Researcher: The target is the putative NrdI-like protein from Streptococcus pneumoniae: MKTISLVYISLSGNTESFVTRLKDYLLSQYKRIEVQKIHIKDLVKEGKNFYEMDHPYVAFLPTYLEGGNGVDNGDVEILTTPVGDFIAYGNNASKCFGVVGSGNRNFNNQYCLTAKQYSQRFGFPVLADFEMRGMLEDIKHVAAIIADLYELEKEN

The starting nanobody, numbered sequentially along its chain, is: EVQLVESGGGLVQPGGSLRLSCAASGFNFGIFIMSWVRQAPGKGLEWVADIERFDGETYYVDSVKGRFTISRDNAKKSLYLQMNSLRAEDTAVYYCARNNLPKRSLDNIDHRGQGTLVTVSS

The two are predicted to dock like this:
């Protein structure tokens, strides 16, 4: 039994939709797996303490920035900073396989910039990106990456 | 500390072959996209090839397709570039580079090594 943990924050519902569909897809394609969704905003809203992960996870981040133009260092993360706080807690950074970024390509150079900022800050890769709530092709792509990271076994 | 150390460059005649190696350390090599980039004398940096994480798919700039092969050995934390049918225009310093997200460009390179010189000359 392998436990896959999807750590995310969702403000508009787009990331929630993606992570939920990703979980359902993984469960349909792979055997002997459990998929956990960890919504960081729920932890913060409920006043719960952050905790150390005891197994690897993948982070999901929409892009919310203040200032800047995506080219210089004036771009400041807003609204999603609790995800960074969770990753920085204890040894959690060392357990993160990487981050999946999301955004709106209409923001040009700021598209998925928060995910790139996290990769720079914590040293793990940006694994993939998708627009808005993501298409089925995005789900399949990210699922394949996760399957390789966790060394999953396909259902017959 | 991320380190990337290239080797295997040298002087070779047109039509010849070389195999470049890159030893990586200080990061989880297998989960990063890796690239070769090059800089010809007096020119800017040019993207040459990408290889996806794990045993992933490969991509090449048009000018080297069919002649160059990028590969990786995740257990040895090593990246390779097999260069065949070398031409004078392939003369450059070749850099091993770590990539965050493949765009078949330089935009997502966050670390590169010191480079190894390849000279293709009669």
């Amino acid at each position: 039994m392998k436990t896959i943990s999807l750590v995310y924050i969702s403000l508009s519902g787009n990331t929630e939709s993606f992570v939920t569909r990703l979980k359902d897809y993984l469960l349909s394609q792979y055997k002997r797996i459990e998929v956990q969704k960890i919504h960081i905003k729920d932890l913060v809203k409920e006043g719960k303490n952050f905790y150390e992960m005891d197994h690897p996870y993948v982070a999901f981040l929409p892009t919310y920035l203040e200032g800047g133009n995506g080219v210089d260092n004036g771009d400041v993360e807003i609204l999603t900073t609790p995800v960074g706080d969770f990753i920085a807690y204890g040894n959690n950074a060392s357990k993160c396989f990487g981050v999946v970024g999301s955004g709106n390509r209409n923001f040009n150079n700021q598209y998925c910039l928060t995910a790139k900022q996290y990769s720079q800050r914590f040293g793990f890769p940006v694994l993939a990106d998708f627009e808005m709530r993501g298409m089925l092709e995005d789900i399949k792509h990210v699922a394949a990456i996760i399957a390789d990271l966790y060394e999953l076994e396909k259902e017959n | 500390e991320v380190q990337l150390v290239e080797s295997g460059g040298g002087l070779v005649q047109p039509g010849g072959s070389l195999r470049l190696s890159c030893a990586a350390s200080g990061f989880n090599f297998g989960i990063f996209i890796m690239s070769w980039v090059r800089q010809a004398p007096g020119k800017g940096l040019e993207w040459v090839a990408d290889i996806e994480r794990f045993d992933g798919e490969t991509y090449y700039v048009d000018s080297v397709k069919g002649r160059f092969t990028i590969s990786r050995d995740n257990a040895k934390k090593s990246l390779y570039l097999q260069m065949n049918s070398l031409r004078a225009e392939d003369t450059a310093v070749y850099y091993c580079a770590r990539n965050n997200l493949p765009k078949r460009s330089l935009d997502n390179i966050d670390h590169r090594g010191q480079g190894t010189l390849v000279t293709v000359s009669s």

Modeller: All structures and binding outcomes here are computed predictions, not measurements.

Researcher: What happens to binding if we go with Asn100→Met and Lys103→Gly in the binder's CDR3 loop?

Modeller: The starting design has no reliable placement on the target, so neither residue has contacts to describe. Predicted binding gets weaker. The candidate's placement is uncertain too, leaving no structural explanation, and the starting design remains the current lead.

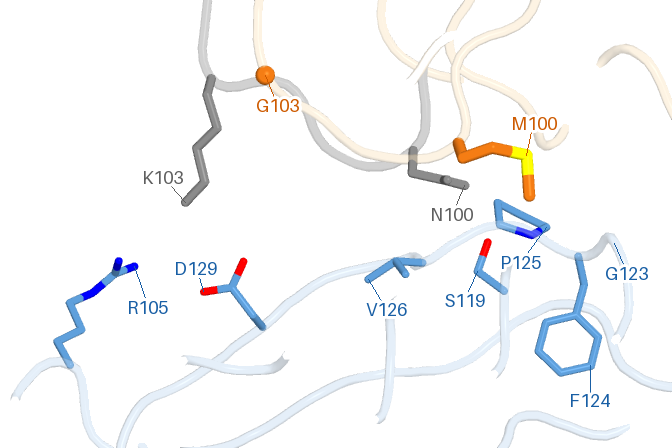
Asn100→Met and Lys103→Gly with target Arg105, Ser119 and Val126, showing old side chains in gray, new ones in orange and target residues in blue. Dashes in these pictures mark polar contacts in a single prediction; the text follows the consensus of the predictions, so the two can differ.

Researcher: Would ordering Ile31→Ser in CDR1 with Arg53→Leu in CDR2 give me a better binder than I have now?

Modeller: Neither original residue has a dependable partner. No, the prediction is a worse binder. One loop loses a hydrophobic side chain and the other a positive charge, but with no trustworthy pose I can't say which matters.

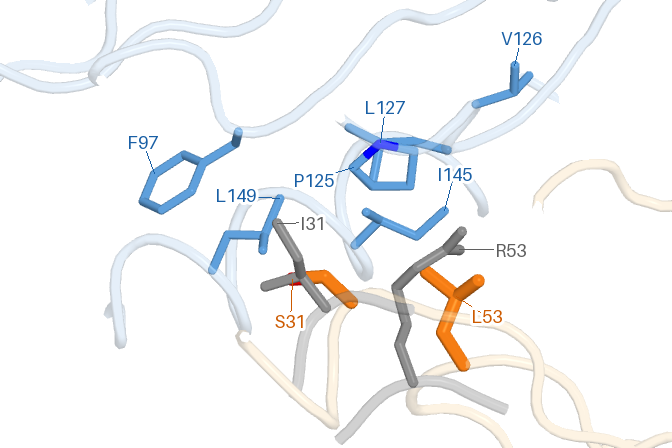
Ile31→Ser and Arg53→Leu with target Phe97, Pro125, Leu127 and Leu149.

Researcher: If we introduced Phe54→Arg in CDR2 and Asn100→Phe in CDR3, should we expect the binder to improve?

Modeller: The old contacts are again unknown. No, expect a decline. Removing an aromatic ring from one loop and adding one to another still leaves the nanobody without a settled position.

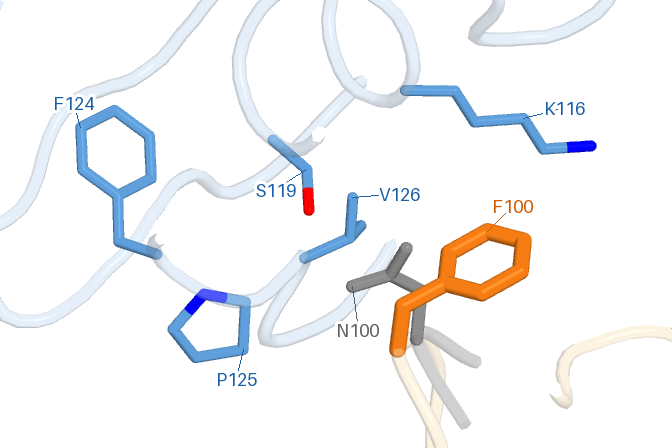
Asn100→Phe with target Lys116, Ser119 and Phe124.

Researcher: Take Glu52→Asn and Phe54→Leu in CDR2, plus Asn99→Gly and Pro102→Phe in CDR3. Is that a neutral change as far as binding goes?

Modeller: None of the original residues can be placed against the target. No, it's predicted to be detrimental. The mutations remove a charge and probably loosen CDR3, but the complex stays too uncertain to reveal a cause.

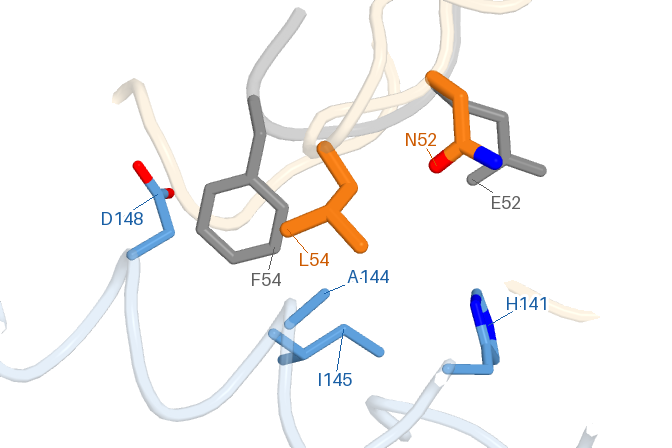
Phe54→Leu and Glu52→Asn with target His141, Ile145 and Asp148, the old binder laid onto the new pose.

Researcher: Pick the right word for binding with Arg53→Met in CDR2 and Leu101→His in CDR3: stronger or weaker?

Modeller: Binder Arg53 and Leu101 have no assignable contacts in the current lead. Weaker, by prediction. This candidate also lacks a convincing pose to explain the result, so we keep the starting sequence.

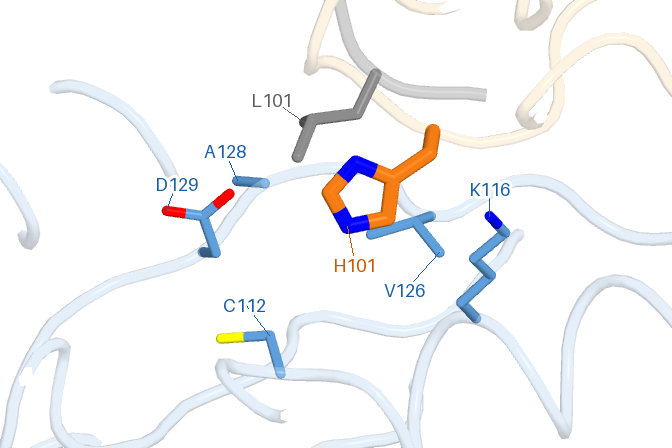
Leu101→His with target Cys112, Lys116, Val126 and Asp129.

Researcher: What happens to binding if we go with Leu101→Gly and Pro102→Leu in CDR3?

Modeller: The old pair has no defined partners. Predicted binding improves, and this becomes the current lead. The nanobody now has a credible pose: its Leu102 rests against target Val126, Ala128 and Asp129, while Gly101 just grazes Val126. Adding glycine and removing proline may let the loop bend to present leucine to this partly hydrophobic surface, though neither mutation can take the credit alone.

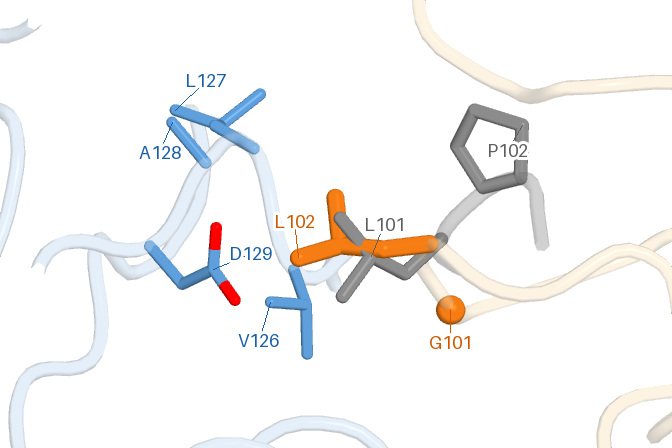
Leu101→Gly and Pro102→Leu with target Val126, Leu127, Ala128 and Asp129.

Researcher: Would ordering Asn100→Met on that background give me a better binder?

Modeller: Binder Asn100 hydrogen-bonds to target Ser119 through both side chain and backbone, and pairs its backbone with that of target Val126. No, the prediction is an equivalent binder. Met100 keeps the backbone pairing and trades the Ser119 bonds for packing against target Ser119, Gly123 and Phe124. The exchange seems to balance out, and the current lead stays.

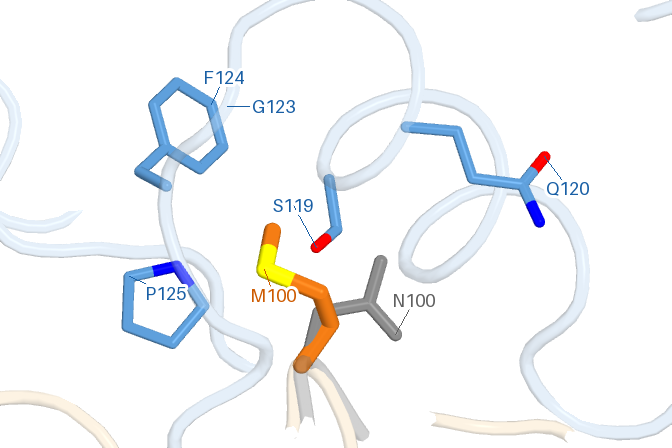
Asn100→Met with target Ser119, Gly123 and Phe124.

Researcher: If we introduced Gly101→Phe and Leu102→Tyr, should we expect an improvement?

Modeller: Binder Gly101 only brushes target Val126, while Leu102 lies against Val126, Ala128 and Asp129. No, expect a decline. The pose becomes unreliable again, and the pair is dropped. Adjacent aromatic rings may be too bulky here, or the loop may need glycine's flexibility; this candidate can't separate those explanations.

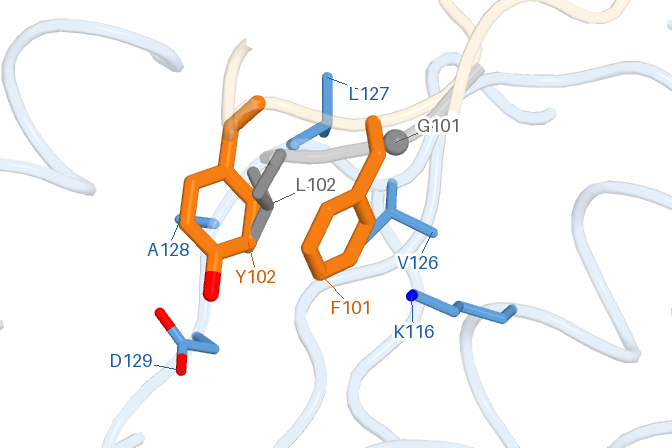
Gly101→Phe and Leu102→Tyr with target Lys116, Val126 and Asp129.

Researcher: Is it a neutral change to combine Gly30→Arg and Ile31→Val in CDR1 with Asn100→Met and Asn108→Asp in CDR3?

Modeller: In the binder, Gly30 has no stable contact, Ile31 sits against target Pro125 and Leu149, Asn100 bonds to target Ser119 and Val126, and Asn108 skims target Lys116. No, it's predicted to be beneficial, and all four mutations enter the current lead.

Arg30 now hydrogen-bonds to the backbone of target Asp148 and Leu149. Val31 and Asp108 keep their predecessors' contacts, and Met100 lies against target Ser119 and Gly123 while retaining the Val126 backbone bond. Arginine suits the exposed carbonyls near a helix end, so it is a plausible contributor, especially as Met100 alone looks neutral. Its effect isn't isolated, however.

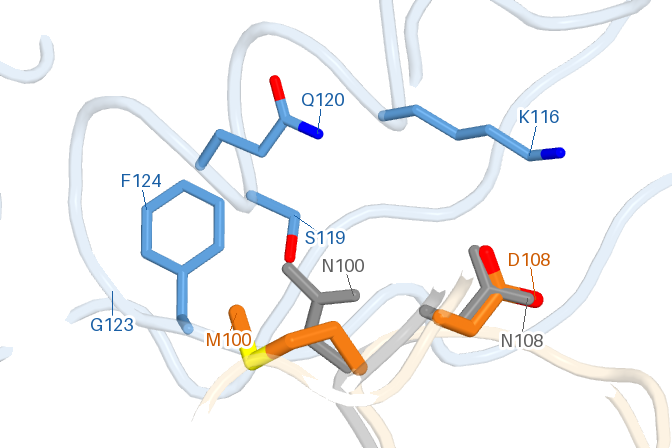
Asn100→Met and Asn108→Asp with target Lys116, Ser119 and Gly123.

Researcher: Pick the word for binding with Phe54→Asn in CDR2: stronger or weaker?

Modeller: Binder Phe54 leans on Asp148 and Leu149 in that target helix. Weaker is the prediction, so the current lead stands. Asn54 keeps only the Asp148 contact, and binder Leu102 loses a contact with target Leu127. Binder Arg30 gains a salt bridge to target Asp148 and Met100 a backbone hydrogen bond to target Ser119, but binder Lys103 comes close to target Lys116. Lost hydrophobic packing and repulsion between the lysines may outweigh those gains.

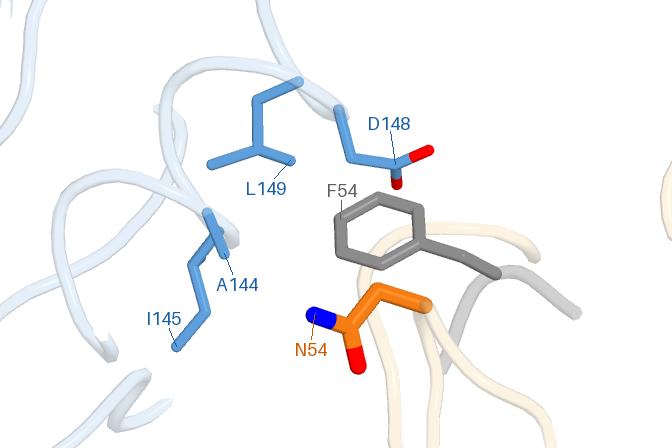
Phe54→Asn with target Ala144, Ile145, Asp148 and Leu149.

Researcher: What happens if we go with Glu52→Ser, Phe54→Asn and Glu57→Asp in CDR2, plus Asn99→Ser in CDR3?

Modeller: Of these, only Phe54 touches the target consistently, at Asp148 and Leu149. Predicted binding probably gets weaker, and the candidate is set aside. Asn54 hardly reaches Asp148, and the other new residues find no lasting partner. Binder Val31 picks up target Phe97, but Arg30 loses its bond to the target Asp148 backbone. A looser hold on the helix could account for a decline.

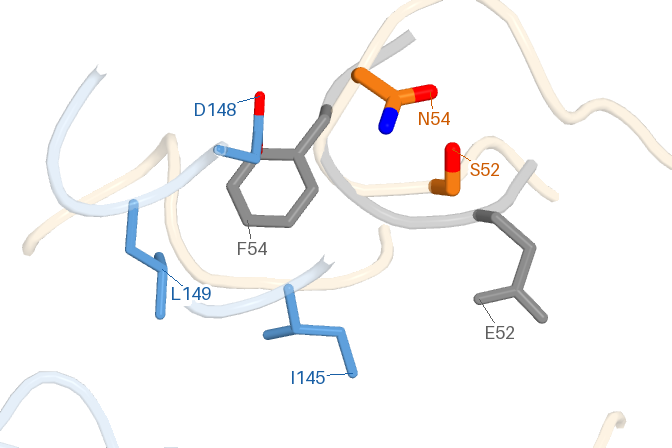
Phe54→Asn and Glu52→Ser with target Ile145, Asp148 and Leu149.

Researcher: Would ordering Leu102→Phe give me a better binder than I have now?

Modeller: In the current lead, Leu102 covers target Val126, Leu127, Ala128 and Asp129. No, expect an equivalent binder. The ring keeps Val126 and Asp129 but exchanges the others for target Tyr111 and Cys112, while binder Met100 gains contact with target Lys116. One patch of packing apparently substitutes for another, so leucine stays.

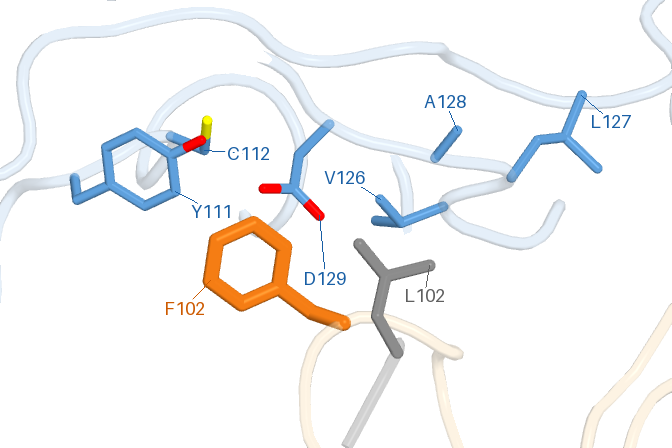
Leu102→Phe with target Tyr111, Cys112, Val126 and Asp129.

Researcher: If we introduced Phe54→Asn together with Lys103→Gly, should we expect the binder to improve?

Modeller: Binder Phe54 rests on target Asp148 and Leu149, and binder Lys103 sits near the similarly charged target Arg105. Yes, a slight improvement is expected, and both mutations join the current lead.

Asn54 touches only Asp148, Gly103 has no persistent contact, and binder Leu102 again loses target Leu127. Since Phe54→Asn alone is predicted to weaken the same parent, Lys103→Gly appears to make the difference, perhaps by relieving repulsion near target Arg105 and Lys116. That may depend on the pose, because paired with Asn100→Met it doesn't help the starting design.

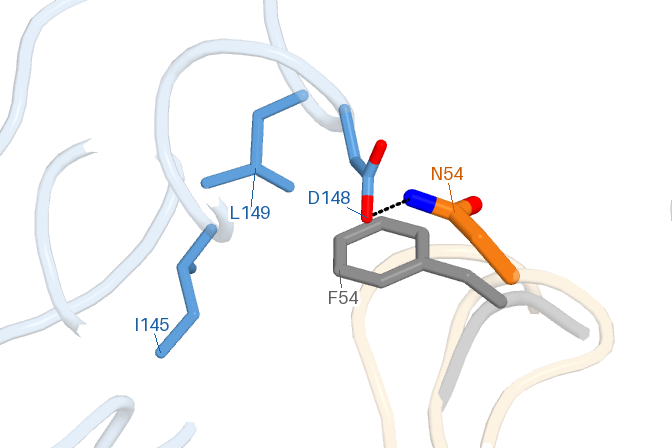
Phe54→Asn with target Ile145, Asp148 and Leu149.

Researcher: Is Asp55→Gly in CDR2 a neutral change as far as binding goes?

Modeller: Binder Asp55 makes no sustained contact with the target. No, it's predicted to be beneficial, and it is carried forward. Gly55 makes none either, so contacts don't explain the gain. Glycine might ease the loop's turn, or losing a negative charge might help CDR2 approach target Asp148, but both are conjecture.

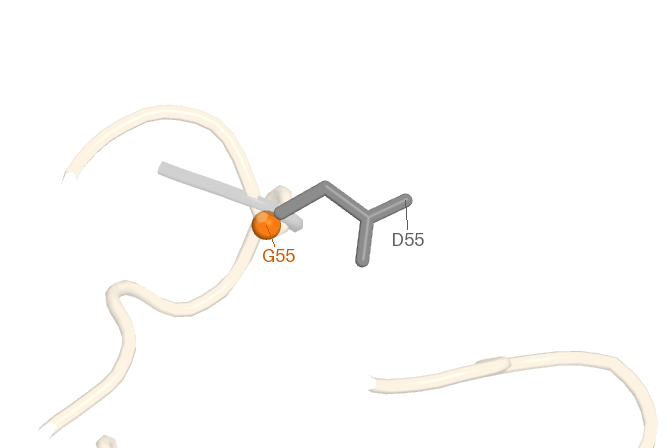
Asp55→Gly, with no target residue close enough to be drawn.

Researcher: Which design comes out best overall?

Modeller: That last candidate, carrying Gly30→Arg, Ile31→Val, Phe54→Asn, Asp55→Gly, Asn100→Met, Leu101→Gly, Pro102→Leu, Lys103→Gly and Asn108→Asp. Its predicted binding is far better than the starting design's, with moderate confidence in the modelled interface.

Its sequence is: EVQLVESGGGLVQPGGSLRLSCAASGFNFRVFIMSWVRQAPGKGLEWVADIERNGGETYYVDSVKGRFTISRDNAKKSLYLQMNSLRAEDTAVYYCARNMGLGRSLDDIDHRGQGTLVTVSS

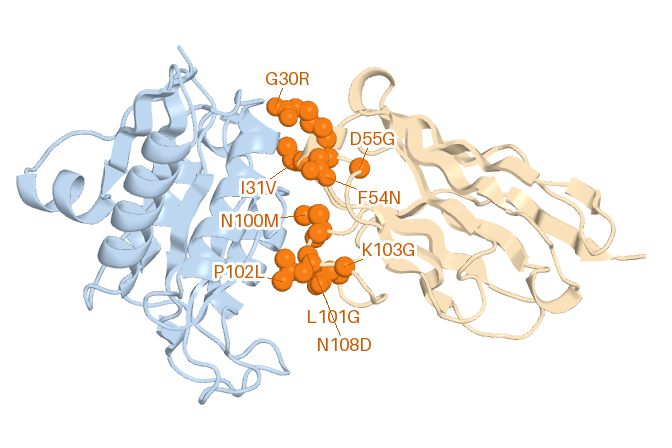
The whole final complex, with the target pale blue, the binder pale orange and side chains that differ from the start as orange spheres.

Researcher: So what does this target want from a binder?

Modeller: The predictions favor hydrophobic packing and backbone hydrogen bonds along the target loop from Gly123 to Leu127. Binder Val31 fits against target Phe97, Pro125 and Leu149, and binder Phe32 against Phe124 and Pro125. Binder Arg53 bonds to the target Val126 backbone and lies along Leu127. Binder position 100 also pairs with that backbone, with methionine or asparagine serving about equally, while leucine or phenylalanine at 102 covers Val126.

At the target helix, they favor a long hydrogen-bond donor, binder Arg30, reaching the Leu149 backbone, though that evidence comes from combined mutations. Binder Asn54 ends up hydrogen-bonded to target Asp148, yet phenylalanine fares better in the direct comparison.

They also favor glycine at binder positions 55, 101 and 103, which make little direct contact. In this pose, they argue against a positive charge at 103, against aromatic rings at both 101 and 102, and against giving up packing at 54 without a compensating change.